# Reshaping a minibinder against a DUF2283 protein

The target is a bacterial DUF2283 domain-containing protein, and the sequence used here may be just one domain of it. Its binding site consists mostly of strands rich in hydrophobic side chains, along with several loops.

Target sequence: MKLTYDPRYNVAYIYLQEKTVQVNTIQVSEQMNVDVAPDGTIYGIELLNVNQQLGADSQGKLIVVNEALGESSEIQLPL

The binder is a helical, 74-residue miniprotein that meets the target mainly through its first two helices.

Starting sequence: QNHASPLEILLAAIIVTIVLTLYERGISLEYLERMLKNFKKQNREAYKEALDMLEKVVTDPEMKEVIKRLKAEQ

Every structure and binding effect here is computed rather than measured. Each candidate makes replacements in the baseline, the best binder so far, and is compared with it.

## Tyrosine 31 to leucine

Can the Leu31 candidate out-bind the baseline? No, it is predicted to fall far short. Tyr31, on the binder's second helix, rests against the target's loop residue Gly40, whereas leucine yields no reliable model of the complex. Glycine leaves its backbone exposed, and a flat ring probably covers that surface better than a branched side chain.

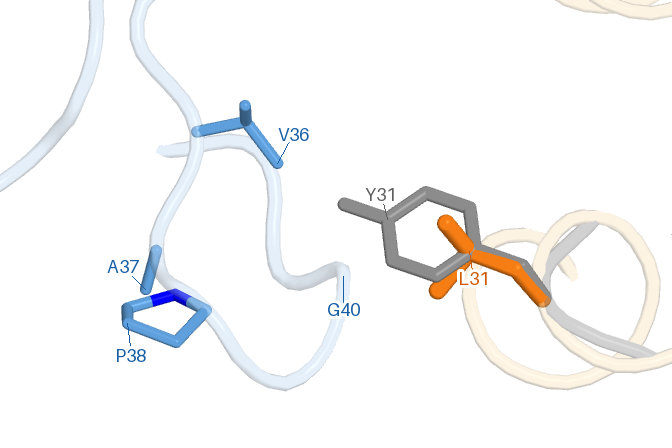
Tyrosine 31 to leucine, overlaid on the earlier pose near target Pro38 and Gly40, with the old side chain gray, the new one orange and target residues blue. Only one of the repeated predictions is pictured each time, with dashes for its possible hydrogen bonds; the text goes by what most predictions agree on, which may be fewer bonds.

## Tyrosine 31 to phenylalanine

Does the Phe31 candidate hold the target more tightly? Seemingly not; its predicted grip stays similar. Phenylalanine keeps the contact with target Gly40, which suggests that the ring matters and the hydroxyl is dispensable. The starting design remains the baseline.

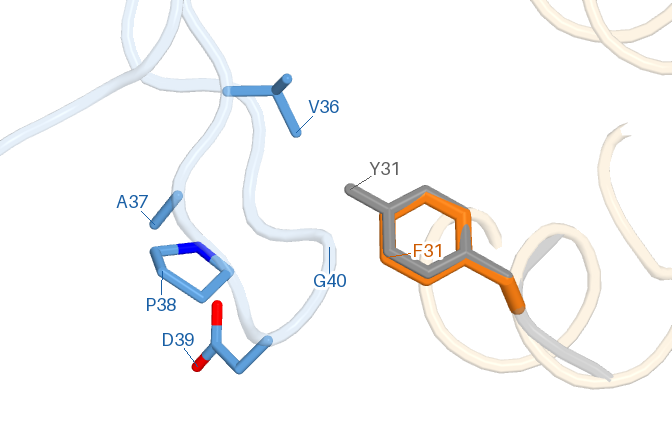
Tyrosine 31 to phenylalanine near target Asp39 and Gly40, with the old binder overlaid on the new pose.

## Isoleucine 14 to phenylalanine, tyrosine 31 to threonine, glutamine 42 to tryptophan

Which binds more strongly, this triple replacement or the baseline? The baseline, by a wide predicted margin. There, binder Ile14 sits against target Met32 and Ile45, while binder Gln42 hydrogen-bonds to target Gln17 and the Ile42 backbone. The candidate cannot be placed with confidence. Crowding at 14, the missing ring at 31 or disrupted hydrogen bonds at 42 could each be responsible.

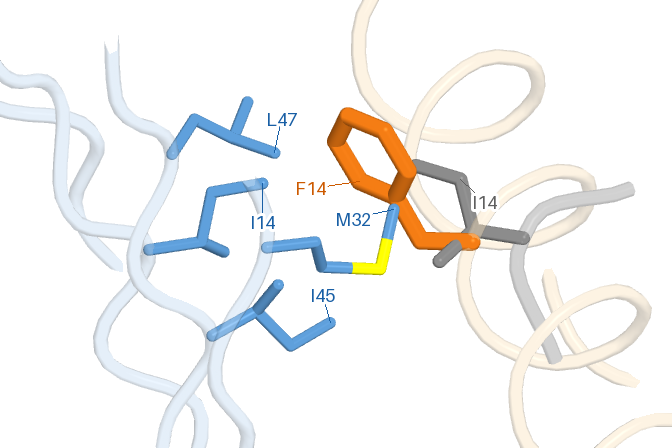
Binder isoleucine 14 to phenylalanine, beside target Met32, Ile45 and Leu47.

## Aspartate 52 to glutamate

Where does the Glu52 candidate land relative to the baseline? On par in the prediction, so it is set aside. Neither side chain at this third-helix position touches the target consistently, and the charge is unchanged.

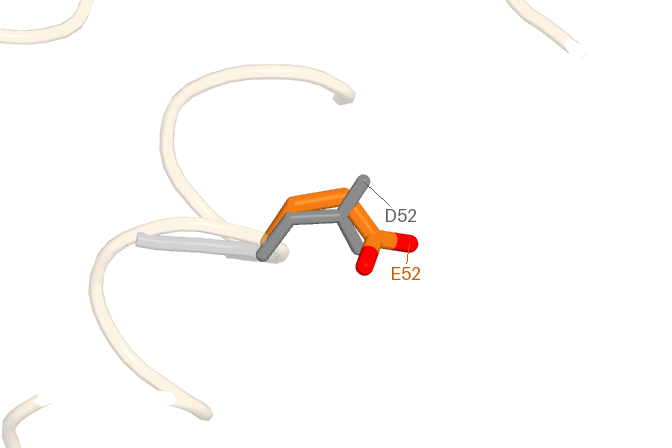
Aspartate 52 to glutamate, with no target residue near enough to draw.

## Leucine 11 to isoleucine, asparagine 38 to tyrosine

Is the candidate with Ile11 and Tyr38 a tighter or a looser binder? Far looser, as modelled, with no dependable bound structure. In the baseline, Leu11 touches target Met1 and Leu16, and Asn38 hydrogen-bonds to target Thr41 and the Asp39 backbone. A bulky tyrosine probably cannot reproduce the small amide's bonds, though isoleucine's different branching may also hurt.

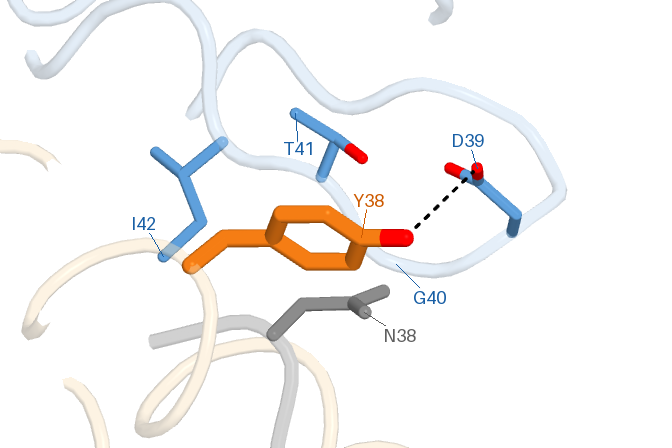
Asparagine 38 to tyrosine, beside target Asp39, Gly40 and Thr41.

## Proline 6 to lysine, arginine 25 to glutamate

Do Lys6 and Glu25 cost anything? Yes, predicted binding weakens. Binder Pro6 lies against target Ser73 and Ile75, and binder Arg25 hydrogen-bonds to the target backbone at Gln27 and Val28. Neither new residue keeps a stable contact, so both ends of the first helix lose support. Glutamate cannot donate hydrogen bonds as arginine does, but either replacement could explain the drop.

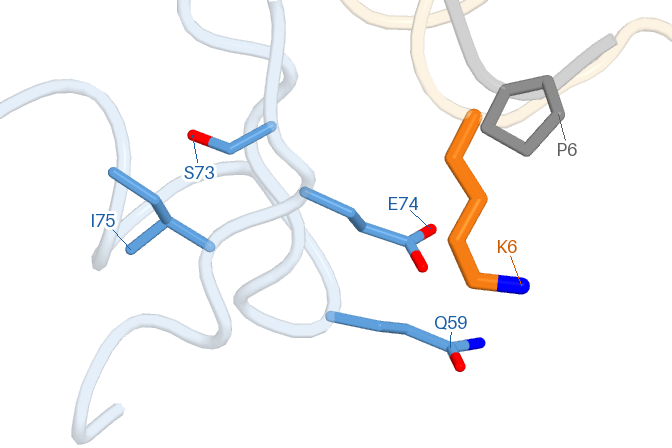
Proline 6 to lysine, near target Ser73, Glu74 and Ile75.

## Leucine 22 to phenylalanine, aspartate 52 to glutamate

Can the candidate with Phe22 and Glu52 out-bind the baseline? Yes, the prediction says it can. On the first helix, Leu22 only grazes target Ile26, while the larger ring settles against that hydrophobic strand residue. Glu52 still makes no lasting contact and is neutral alone, so Phe22 is the likely source of the gain. Both replacements enter the baseline.

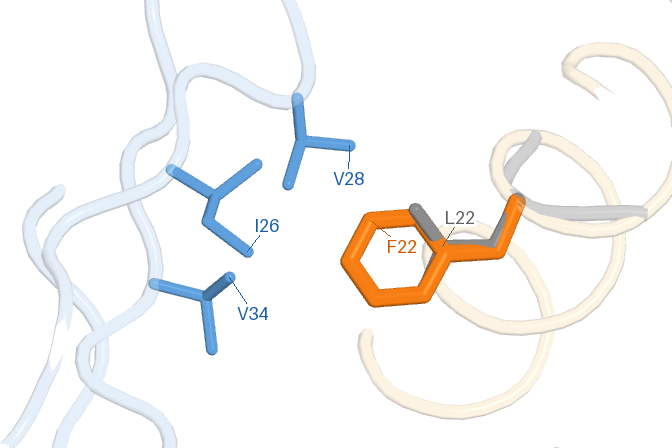
Leucine 22 to phenylalanine near target Ile26, Val28 and Val34, with the old binder overlaid on the new pose.

## Leucine 10 to histidine

Does the His10 candidate hold on more tightly? Seemingly not; its computed grip loosens sharply. Binder Leu10 nestles against target Val64 and Ile75, and with histidine no trustworthy complex emerges. A polar ring is probably costly to bury among side chains that offer it no hydrogen bonds.

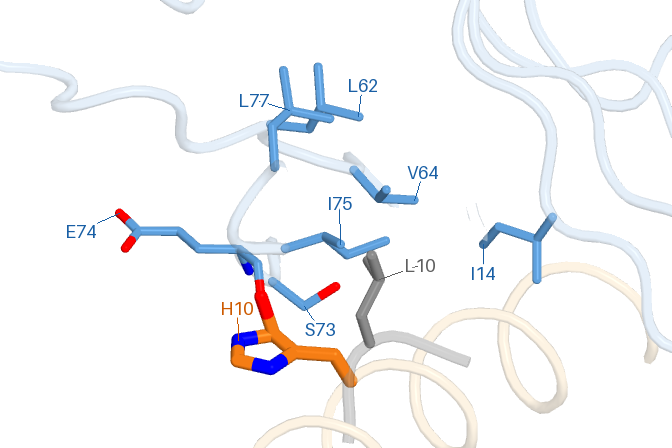
Leucine 10 to histidine, near target Ile14, Val64 and Ile75.

## Isoleucine 14 to serine

Which binds more strongly, the Ser14 candidate or the baseline? The candidate is predicted to be stronger, and it becomes the baseline. Binder Ile14 touches target Met32, Ile45 and Leu47, of which serine keeps only Ile45. Its neighbours gain, however: binder Leu10 reaches target Ile14 and Leu47, and binder Thr17 reaches target Met32. Less bulk here may let the helix seat better against the strands.

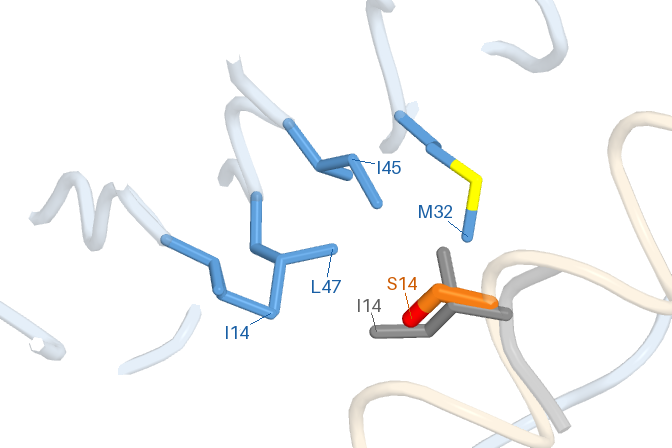
Binder isoleucine 14 to serine, beside target Met32, Ile45 and Leu47.

## Leucine 11 to alanine, leucine 20 to methionine, tyrosine 31 to phenylalanine

Where does this trio land relative to the baseline? Above it in predicted binding, so all three carry forward. Ala11 keeps target Met1 but gives up Leu16, which binder Gln42 also stops touching. Meanwhile, binder Leu7 gains target Lys2 and binder Glu8 gains target Met1. Position 20 has no stable contact before or after, and Phe31 still covers target Gly40. A better fit around the smaller alanine is plausible, but no candidate isolates it.

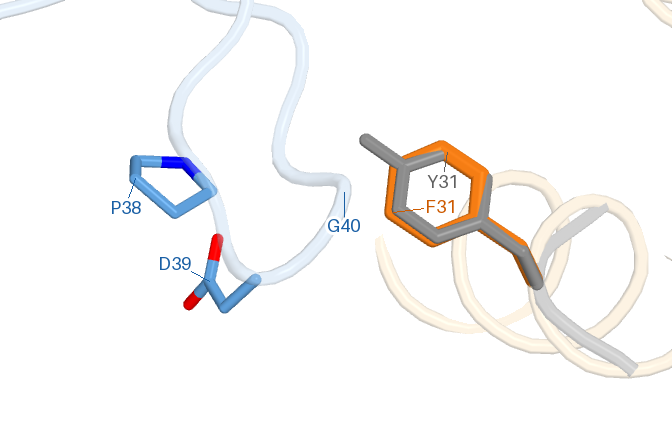
Tyrosine 31 to phenylalanine near target Pro38, Asp39 and Gly40, with the old binder overlaid on the new pose.

## Serine 14 to isoleucine

Is the binder tighter or looser with Ile14 restored? Much looser, by prediction. Isoleucine regains target Met32 and Leu47, but binder Leu10 loses that same Leu47, and binder Thr17 and Ile18 lose Met32. The larger side chain seems to act as a wedge, making its own contacts at its neighbours' expense.

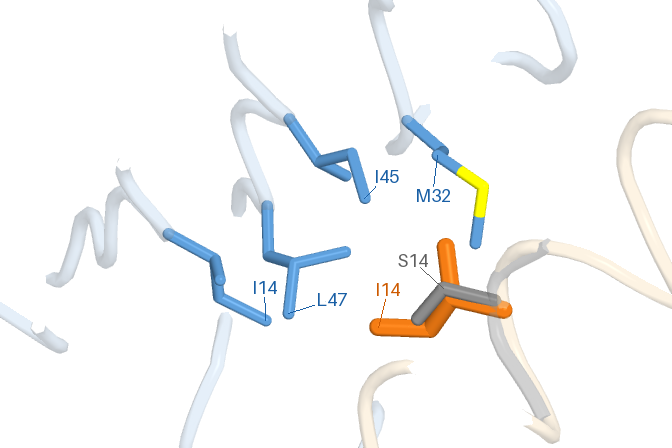
Binder serine 14 to isoleucine, beside target Met32, Ile45 and Leu47.

## Phenylalanine 39 to isoleucine, valine 57 to isoleucine

Do Ile39 and Ile57 cost any binding? Yes, modelled affinity drops. Binder position 39 trades target Leu16 for Ile42, while position 57 only brushes target Ala68 either way. Several contacts appear elsewhere, but binder Glu8 loses target Met1. The ring's reach to Leu16 may be what is missed, although the two effects are not separated.

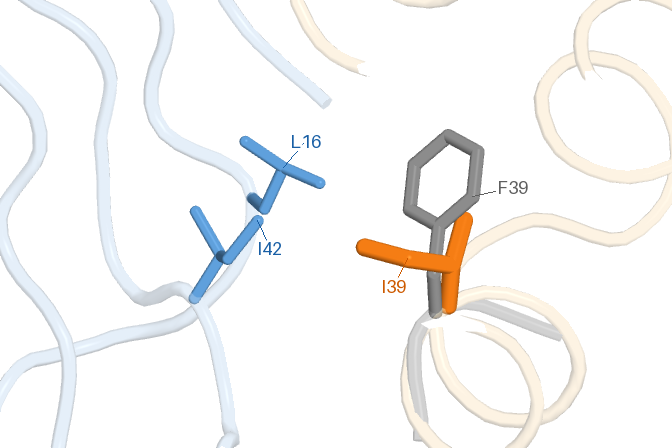
Phenylalanine 39 to isoleucine, beside target Leu16 and Ile42.

## Alanine 11 to serine, threonine 17 to asparagine, lysine 56 to alanine

Can these three replacements beat the baseline? No, predicted binding falls far short, and the binder's placement becomes uncertain. In the baseline, Ala11 and Thr17 touch target Met1 and Met32 respectively, while Lys56 hardly reaches target Leu69. More polar groups may suit those methionines poorly, but no single replacement can be blamed.

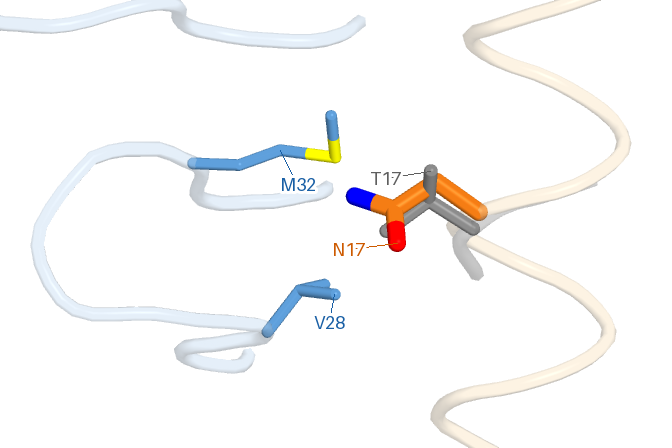
Threonine 17 to asparagine, overlaid on the earlier pose near target Val28 and Met32.

## Proline 6 to isoleucine, phenylalanine 39 to isoleucine, methionine 53 to phenylalanine

Does the candidate with Ile6, Ile39 and Phe53 grip more tightly? Seemingly not; its predicted hold is far weaker. Ile6 adds target Val64 and Ser73 to proline's contact with Ile75, and position 53 has no steady partner either way. Ile39 loses target Leu16 and only skims Ile42, while binder Asn38 loses its hydrogen bond to the target's Asp39 backbone. Both candidates carrying Ile39 fare worse, which implicates it without proving the case.

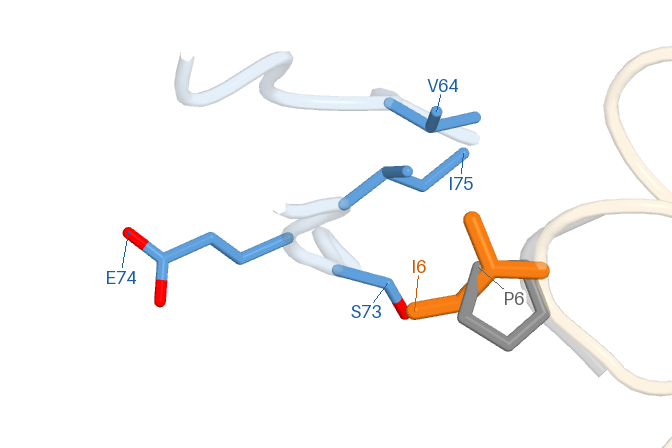
Proline 6 to isoleucine, near target Val64, Ser73 and Ile75.

## Leucine 10 to phenylalanine, glutamate 49 to aspartate

Which is stronger, the candidate with Phe10 and Asp49 or the baseline? The baseline is predicted to bind better. Phe10 keeps leucine's partners and adds target Leu54, and Asp49 avoids Glu49's close approach to the like-charged target Glu71. Both look helpful, so these contacts do not explain the result, though binder Glu8 again loses target Met1.

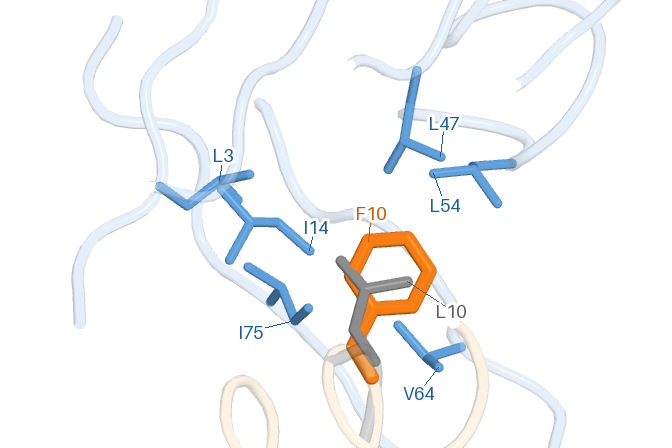
Leucine 10 to phenylalanine, among target Leu47, Leu54, Val64 and Ile75.

## Asparagine 43 to aspartate

Where does the Asp43 candidate land? Level with the baseline in computed binding, so it is not kept. This binder loop residue goes from grazing target Met1 to resting against it, with no evident benefit.

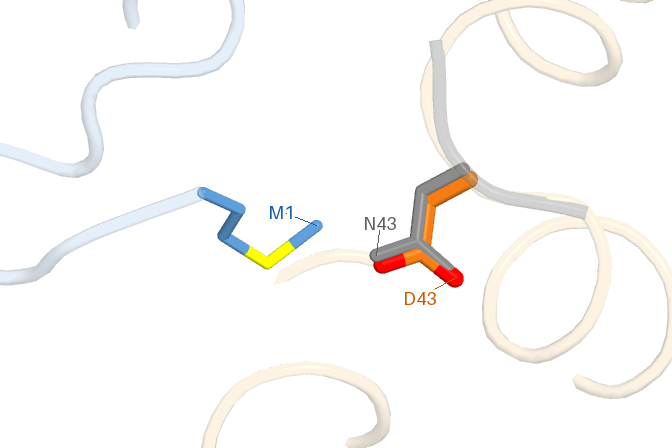
Asparagine 43 to aspartate, beside target Met1.

## The resulting design

The best design carries leucine 11 to alanine, isoleucine 14 to serine, leucine 20 to methionine, leucine 22 to phenylalanine, tyrosine 31 to phenylalanine and aspartate 52 to glutamate. It is predicted to bind far better than the start, with a confidently modelled interface.

Final sequence: QNHASPLEILAAASIVTIVMTFYERGISLEFLERMLKNFKKQNREAYKEALEMLEKVVTDPEMKEVIKRLKAEQ

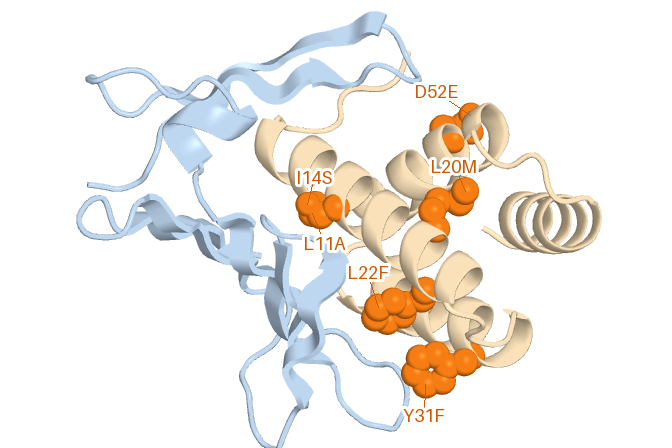
The final complex, with the target pale blue, the binder pale orange and side chains that differ from the start as orange spheres.

## What this target wants

The predictions favor a largely hydrophobic first helix with bulk in the appropriate places. Binder Leu10 and Ile18 lie against the target's strands, Phe22 reaches target Ile26, and Leu7 meets the target's N-terminus. Position 14 does better with small serine than with isoleucine, and alanine is at least tolerated at 11.

On the second helix, they favor an aromatic ring at 31 over target Gly40, and probably Phe39 against target Leu16. Binder Arg25, Asn38 and Gln42 hydrogen-bond to the target's backbone and look worth keeping, although each is replaced only alongside other residues.

The predictions argue against histidine at binder position 10, bulk at 14 and leucine at 31, and more tentatively against phenylalanine at 10 or added polarity at 11 and 17. Extra contacts at one position do not ensure better predicted binding, especially when they cost the neighbours theirs.